Side-chain swaps in a minibinder against a cupin barrel protein

The binder covered a surface of strands and loops on its target, a Cupin 2 conserved barrel domain-containing protein from Anaerolineales. One stretch, rich in alanine, glycine and proline, offered small nonpolar surfaces and accessible backbone groups. The site also included charged strand residues and another proline-bearing segment.

Target sequence: MTQTTLYPAWQEVIQYSDAGPNPQKIIETDNFRAVIVGLNAGQKIPSHPAPASTYHFFAGTGSIIVNGERFAVQAGTTVVVPDGATRSIEAETKLAFLGAQAAQINQ

Starting minibinder, 89 residues: MDKKLVEEIIELIEELVEKDPDYSAQQQELEDFYTANVYKNGKPLMSLMLFGDGELYVKINSKEFHIKSKEISNEERIEILKKELKKAQ

Folding the sequences together gives this model.
Amino acid sequence: MTQTTLYPAWQEVIQYSDAGPNPQKIIETDNFRAVIVGLNAGQKIPSHPAPASTYHFFAGTGSIIVNGERFAVQAGTTVVVPDGATRSIEAETKLAFLGAQAAQINQ
Amino acid sequence: MDKKLVEEIIELIEELVEKDPDYSAQQQELEDFYTANVYKNGKPLMSLMLFGDGELYVKINSKEFHIKSKEISNEERIEILKKELKKAQ
């Protein structure tokens, strides 16, 4: 079993790809998942349902769309997305964020 | 997520990269999603995202495809992917 894992700076983890999103796994357990994601301008994470999630944006600007409602995001923005809601993320500029979520959609 | 579909996609990409040094790929697999980015000669060729609900999103040479799980079988989805990738090579 792994003890504590330190990621000193998100910039050292994040990976941008001209081909498309390249999420970097931080942790995945039975109860919890987290990734760090870099999007080049114009890239997007397509709409999909997922468990309750928190997104925190490190840099850039863009939008998160939750159940069809658009919210602007920028450095420092935190968004809490309800369990089972659909979400998508669109980068206006180069965009960097952490996504953390429960492992399953609860009933 | 459909692990059989993920395994078939991984095998397709790994065969491509193993047979031809002009190709490279970056892949990430989590319990509820899978992503792959494929390059030819260091330039983007394909980006693929598969989500836990089975929906498959693919971009090949700037053209985007949504290969819906509810309307076609996994075998048909793999065949579409192979055909579009071959056109782009």

All structures and effects on binding were computed predictions rather than measurements. Each mutant was made from the best design so far, called the baseline, and compared with it.

1. E31N+N37Y changed binder Glu31, whose backbone hydrogen-bonded to the like-charged target Glu28, and binder Asn37, which hydrogen-bonded to target Ser17 and the backbone of Gly20 and Pro21. All told, the mutant was predicted to bind far more weakly. Asn31 kept the backbone bond, but Tyr37 retained only the Pro21 bond among its hydrogen bonds. The bulky ring probably disturbed a close polar fit, outweighing any relief of charge repulsion, though neither swap was isolated.

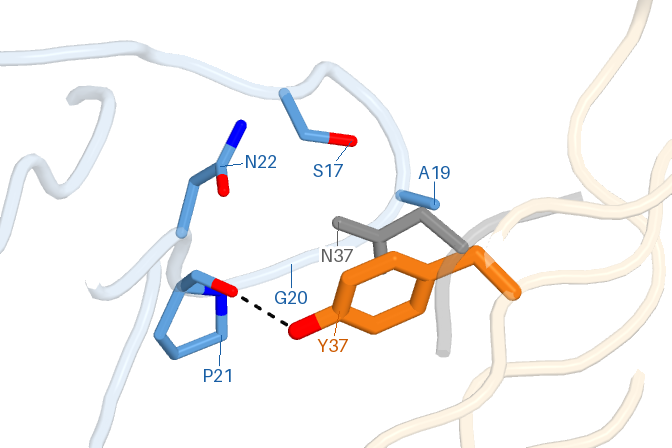
N37Y beside target Ser17, Gly20 and Pro21, with the old side chain gray, the new one orange and target residues blue. Each close-up shows one of several predicted models, with close polar atoms joined by dashes; the discussion ignores those that don't recur across predictions.

2. F33L+S47N replaced binder Phe33, which lay against target Pro23 and Val35, and binder Ser47, which touched target Ala19. Predicted binding was about equivalent, and the baseline stood. Leu33 only grazed the target, while Asn47 reached target Ala19 and Gly20 and bonded to the Pro21 backbone. A loss and a gain may have cancelled, or both may have mattered little.

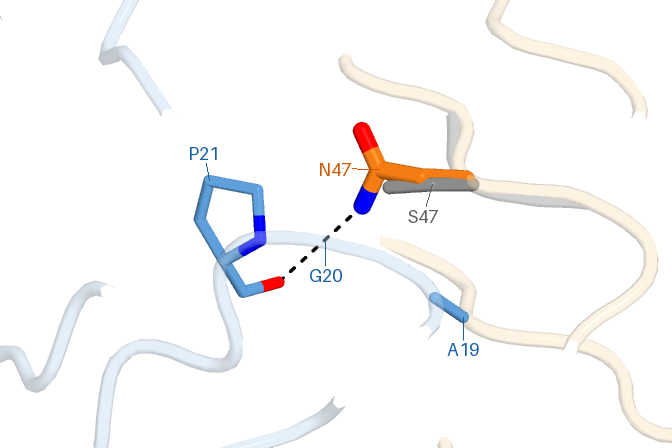
S47N beside target Ala19, Gly20 and Pro21.

3. N37H changed only binder Asn37, the hydrogen-bond partner of target Ser17, Gly20 and Pro21. Modelled binding was severely impaired. The binder could no longer be placed reliably on the target. Histidine can also donate and accept hydrogen bonds, so the size and geometry of asparagine probably mattered beyond its polarity.

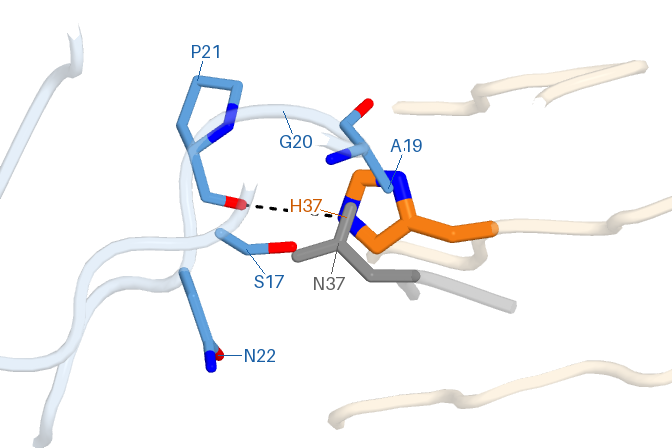
N37H beside target Ser17, Gly20 and Pro21.

4. T35M+S47N+K87E altered binder Thr35, which touched target Pro23; Ser47, which touched target Ala19; and Lys87, a helix residue without lasting target contact. The computed effect on binding was favorable, and all three swaps entered the baseline. Met35 spanned target Asn22 and Pro23, and Asn47 met target Gly20. Binder Gln26 moved its hydrogen bond from target Asn22 to Ser17, binder Gln28 took up Asn22, and binder Tyr39 bonded to the target Asp18 backbone. Methionine's longer reach may have helped, but its share could not be separated.

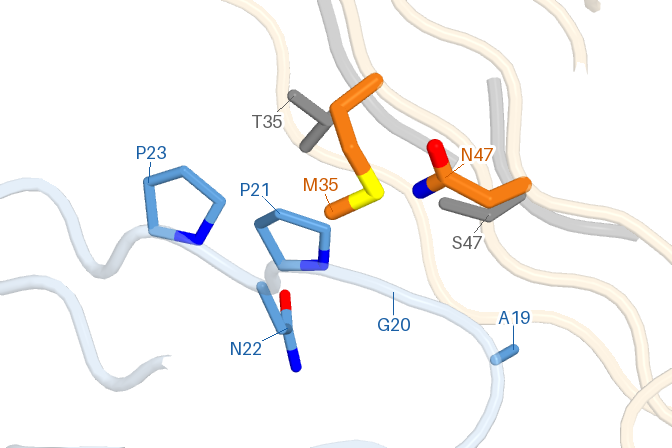
T35M+S47N along the target stretch from Ala19 to Pro23.

5. F51L+Y57V replaced two binder aromatics. Phe51 rested on target Ile45, Pro46 and His48, while Tyr57 touched Pro46 and bonded to the backbone of target Ser47. Carrying these swaps, the binder was expected to be far weaker than the baseline. Leu51 lost Ile45, Val57 lost the backbone bond, and hydrogen bonds elsewhere disappeared. The smaller side chains probably supported this end of the interface less well.

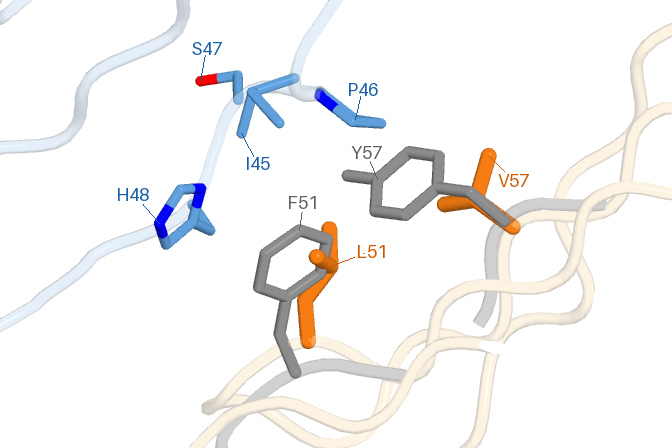
F51L+Y57V beside target Ile45, Pro46, Ser47 and His48.

6. Q26K changed binder Gln26, which bonded to target Ser17 and lay against Asn22. With lysine in place, the binder was predicted to underperform the baseline by a wide margin. Lys26 found no stable partner, and the bonds from binder Gln28 to target Asn22 and from binder Asn37 to target Ser17 vanished. The neutral amide, which unlike lysine can also accept hydrogen bonds, apparently supported a wider polar network.

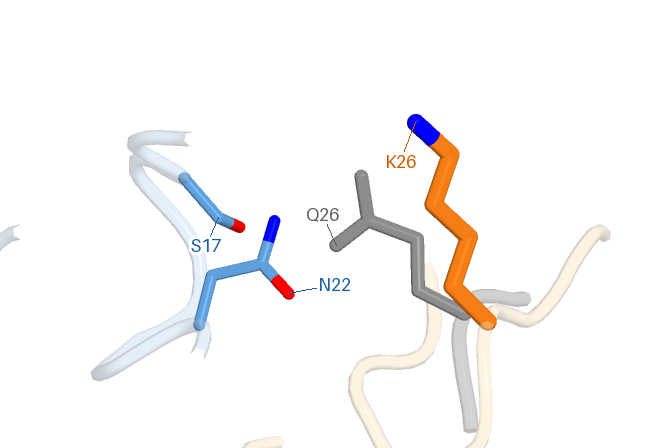
Q26K beside target Ser17 and Asn22.

7. V38I+F51L altered binder Val38, which brushed target Ala19, and Phe51, which covered target Ile45, Pro46 and His48. Overall, the mutant was modelled as binding much more weakly. Ile38 remained marginal, whereas Leu51 again lost Ile45. Two poor results sharing F51L pointed to a need for the broad ring, although leucine was never tried alone.

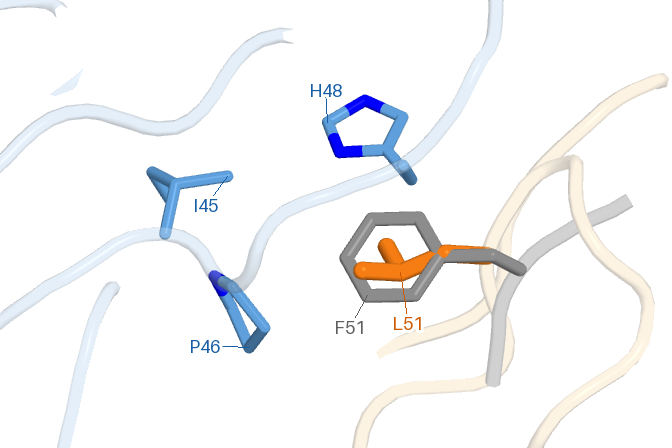
F51L beside target Ile45, Pro46 and His48.

8. F51E put a carboxylate in place of the binder ring that lay on target Ile45, Pro46 and His48. Against the baseline, predicted binding was far worse, and no dependable bound arrangement emerged. Glutamate presumably gave up the nonpolar packing and added a charge that was costly to remove from water.

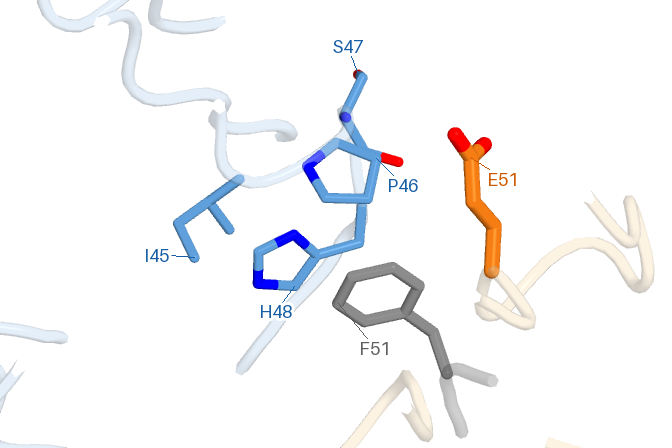
F51E beside target Ile45, Pro46, Ser47 and His48.

9. Q28F replaced binder Gln28, a strand residue hydrogen-bonded to target Asn22. Computed binding improved, and the swap was carried forward. Phe28 lay along target Pro23, Gln24 and Lys25. Binder Gln26 returned from target Ser17 to Asn22, binder Glu29 gained a backbone bond to target Lys25, and binder Leu30 regained target Val35. The ring probably covered the hydrocarbon parts of the target strand and helped seat the binder strand beside it.

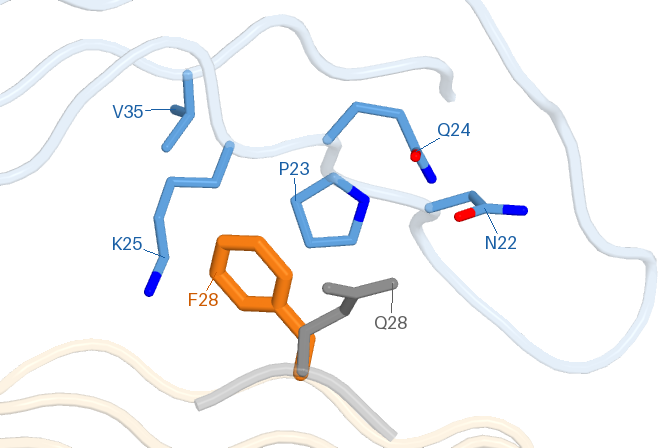
Q28F beside target Asn22, Pro23, Gln24 and Lys25.

10. P44G+I67L changed binder Pro44, which rested against target Asp18 and Ala19, and Ile67, which had no persistent target contact. The predicted effect was favorable, and both swaps joined the baseline. Gly44 formed a backbone hydrogen bond to target Asp18, while Leu67 stayed off the interface. Glycine's flexibility and backbone NH, both lacking in proline, may have allowed that bond, but neither swap could be credited alone.

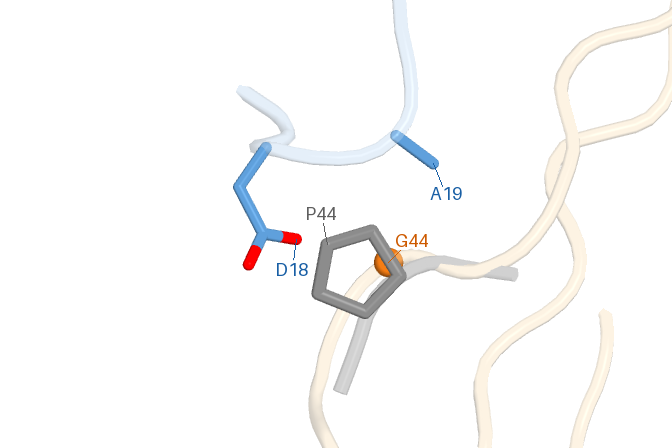
P44G beside target Asp18 and Ala19.

11. N37W+N47V+M49D altered three binder strand residues. Asn37 touched target Ala19 and bonded to the Pro21 backbone, Asn47 met target Gly20, and Met49 lay on target Pro21 and Pro46. Carrying these swaps, the binder was expected to be much weaker than the baseline, and its placement became uncertain. Crowding by tryptophan would fit the earlier results at position 37, although a charge between two prolines may also have hurt.

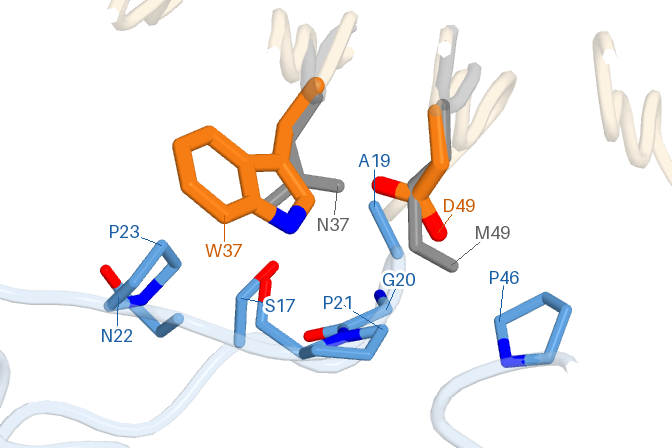
N37W+M49D laid onto the earlier design's pose, near target Ala19, Gly20, Pro21 and Pro46.

12. K59L+H66E changed binder Lys59 and His66, strand residues that made no consistent contact with the target. With these swaps in place, the binder fell below the baseline in predicted binding. Leu59 merely brushed target Ala19 and Glu66 found no partner, so the contacts did not explain the decline.

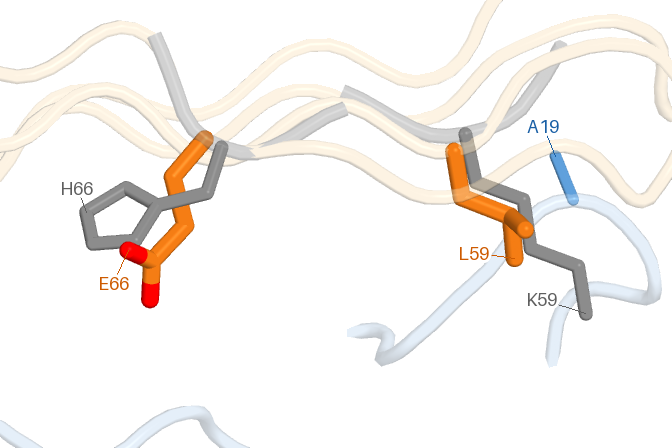
K59L+H66E with target Ala19.

13. Q26E+N37S replaced two binder amides: Gln26, bonded to target Asn22, and Asn37, which touched target Ala19 and bonded to the Pro21 backbone. Taken together, the swaps were predicted to weaken binding greatly. No trustworthy complex was obtained. Serine may have been too short, and glutamate cannot donate a hydrogen bond as glutamine does; either could have been responsible.

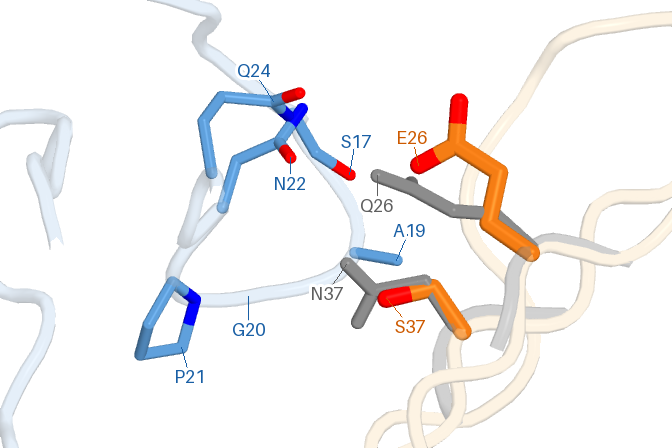
Q26E+N37S laid onto the earlier design's pose, near target Ser17, Ala19, Pro21 and Asn22.

14. M49Q+R77Q changed binder Met49, which contacted target Pro21 and Pro46, and Arg77, a helix residue outside the interface. Computed binding was roughly equivalent to the baseline, and neither swap was kept. Gln49 held on to Pro46 and bonded to the backbone of target Lys44, while binder Phe51 regained a lapsed contact with target Ile45. A neutral side chain of similar length seemed able to stand in for methionine.

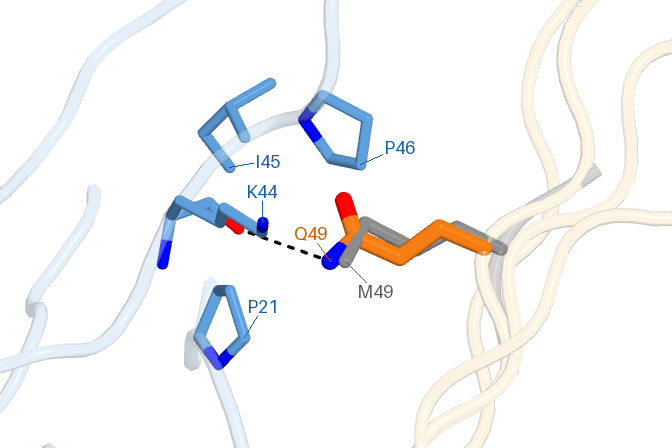
M49Q beside target Pro21, Lys44, Ile45 and Pro46.

15. G44P+I72K restored proline at binder Gly44, whose backbone bonded to target Asp18, and changed binder Ile72, a loop residue without a regular target partner. Predicted binding was essentially preserved, and the baseline stayed. Pro44 traded the hydrogen bond for packing against target Asp18 and Ala19. Unless Lys72 masked a loss, glycine was dispensable, which left the source of the gain in mutant 10 uncertain.

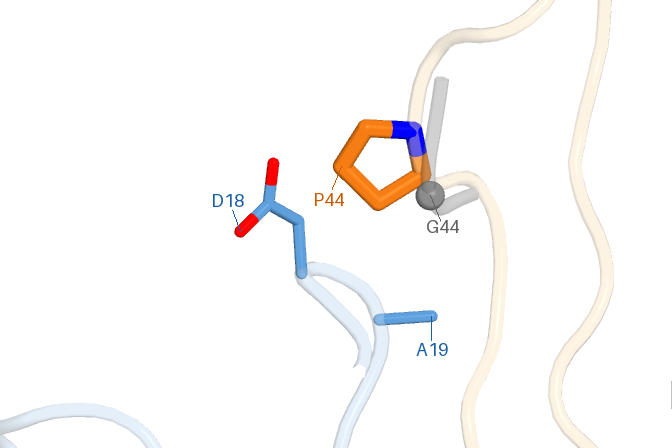
G44P beside target Asp18 and Ala19.

16. F28Y+M35W+Y57F altered binder Phe28, which covered target Pro23, Gln24, Lys25 and Val35; Met35, on target Pro23; and Tyr57, on target Pro46. The modelled effect on binding was strongly detrimental. Phe57 kept Pro46, and Trp35 touched target Asn22 and Pro23 and bonded to the Pro21 backbone. However, Tyr28 only skimmed the target, and binder Gln26, Glu29 and Leu30 lost the contacts gained with Q28F. The added hydroxyl or the bulky tryptophan may have displaced that strand.

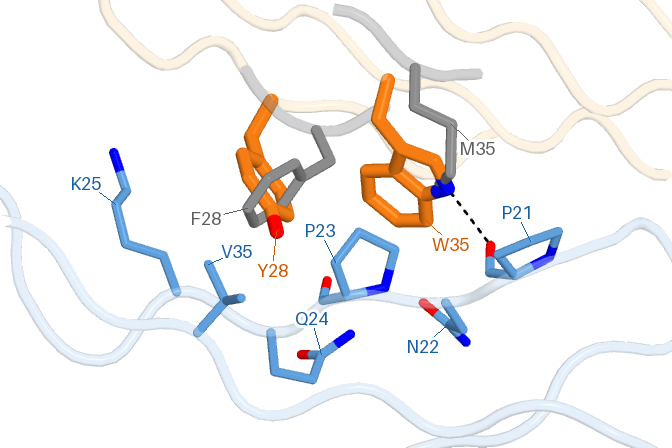
F28Y+M35W beside the target stretch from Pro21 to Lys25, and Val35.

17. F28D+D32E+Y57H changed binder Phe28, on the target patch from Pro23 to Lys25 and Val35; Asp32, salt-bridged to target Arg33; and Tyr57, on target Pro46. Carrying these swaps, the binder was predicted to be far weaker than the baseline. His57 still met Pro46, but Asp28 scarcely reached Pro23 and Glu32 lost the salt bridge despite keeping the charge. Binder Glu29 and Leu30 again lost contacts, suggesting that Phe28 had steadied its neighbors.

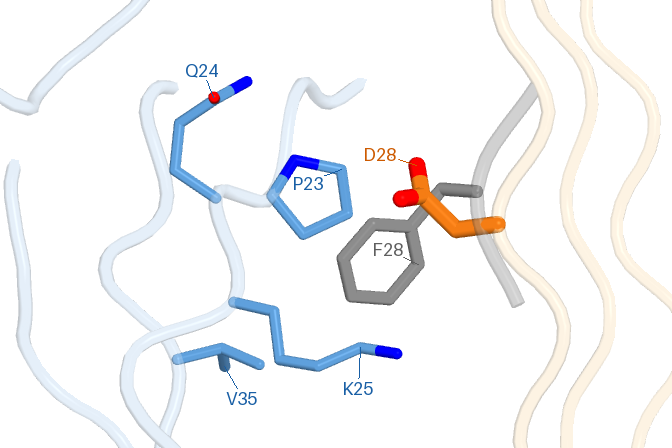
F28D beside target Pro23, Gln24, Lys25 and Val35.

18. E29F+N37I+N47S replaced binder Glu29, backbone-bonded to target Lys25; Asn37, which engaged target Ala19 and Pro21; and Asn47, on target Gly20. With these swaps in place, the binder was expected to underperform the baseline. Phe29 kept the backbone bond and Ser47 bonded to the target Ala19 backbone, but Ile37 made only glancing contacts. Losing the amide at position 37 was a plausible cause, though not an isolated one.

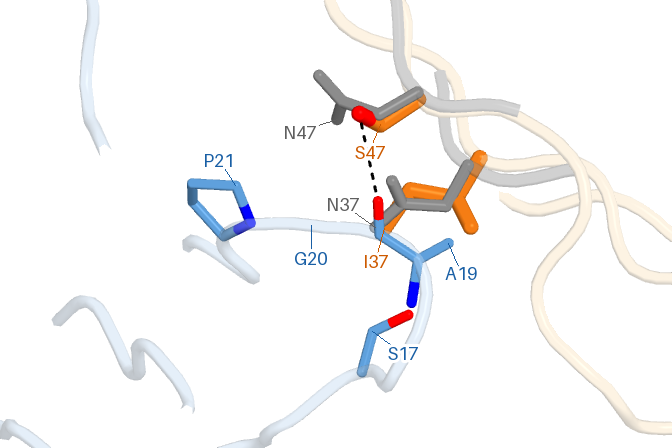
N37I+N47S beside target Ser17, Ala19, Gly20 and Pro21.

The best design was mutant 10, which carried Q28F+T35M+P44G+S47N+I67L+K87E. Its predicted binding was far better than that of the starting design, and its interface was modelled with confidence.

Final sequence: MDKKLVEEIIELIEELVEKDPDYSAQQFELEDFYMANVYKNGKGLMNLMLFGDGELYVKINSKEFHLKSKEISNEERIEILKKELKEAQ

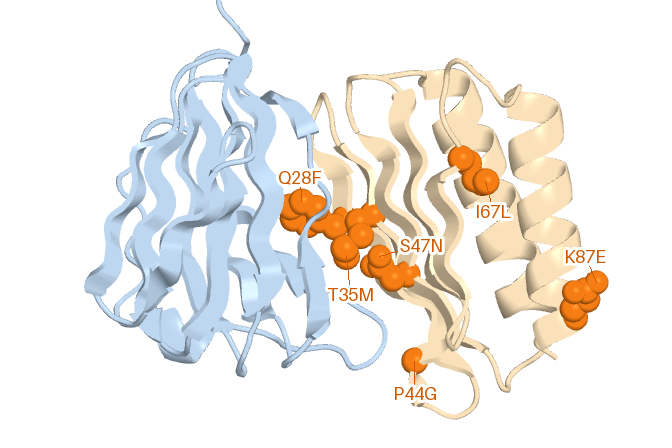
The whole final complex, with the target pale blue, the binder pale orange and side chains that differ from the start as orange spheres.

For this target, the predictions favored aromatic packing at two patches and neutral amides at the polar contacts. Phenylalanine at binder position 28, the only individually demonstrated gain, covered target Pro23 to Lys25 and Val35. Binder Phe51 covered target Pro46 and His48, with binder Tyr57 alongside. Among the amides, binder Gln26 bonded to target Asn22 and binder Asn37 to the target Pro21 backbone; every mutant that replaced either fared worse.

The favored interface also used backbone bonds from binder positions 29 and 31, a salt bridge from binder Asp32 to target Arg33, a hydrogen bond from binder Tyr39 to target Ser17, and packing by binder Leu30, Met35 and Asn47. Binder position 44 appeared to accept glycine or proline, and position 49 methionine or glutamine. The predictions argued against rings at position 37, charge at 26 or 51, and leucine at 51. On the less direct evidence of combined swaps, they also discouraged tyrosine or aspartate at position 28.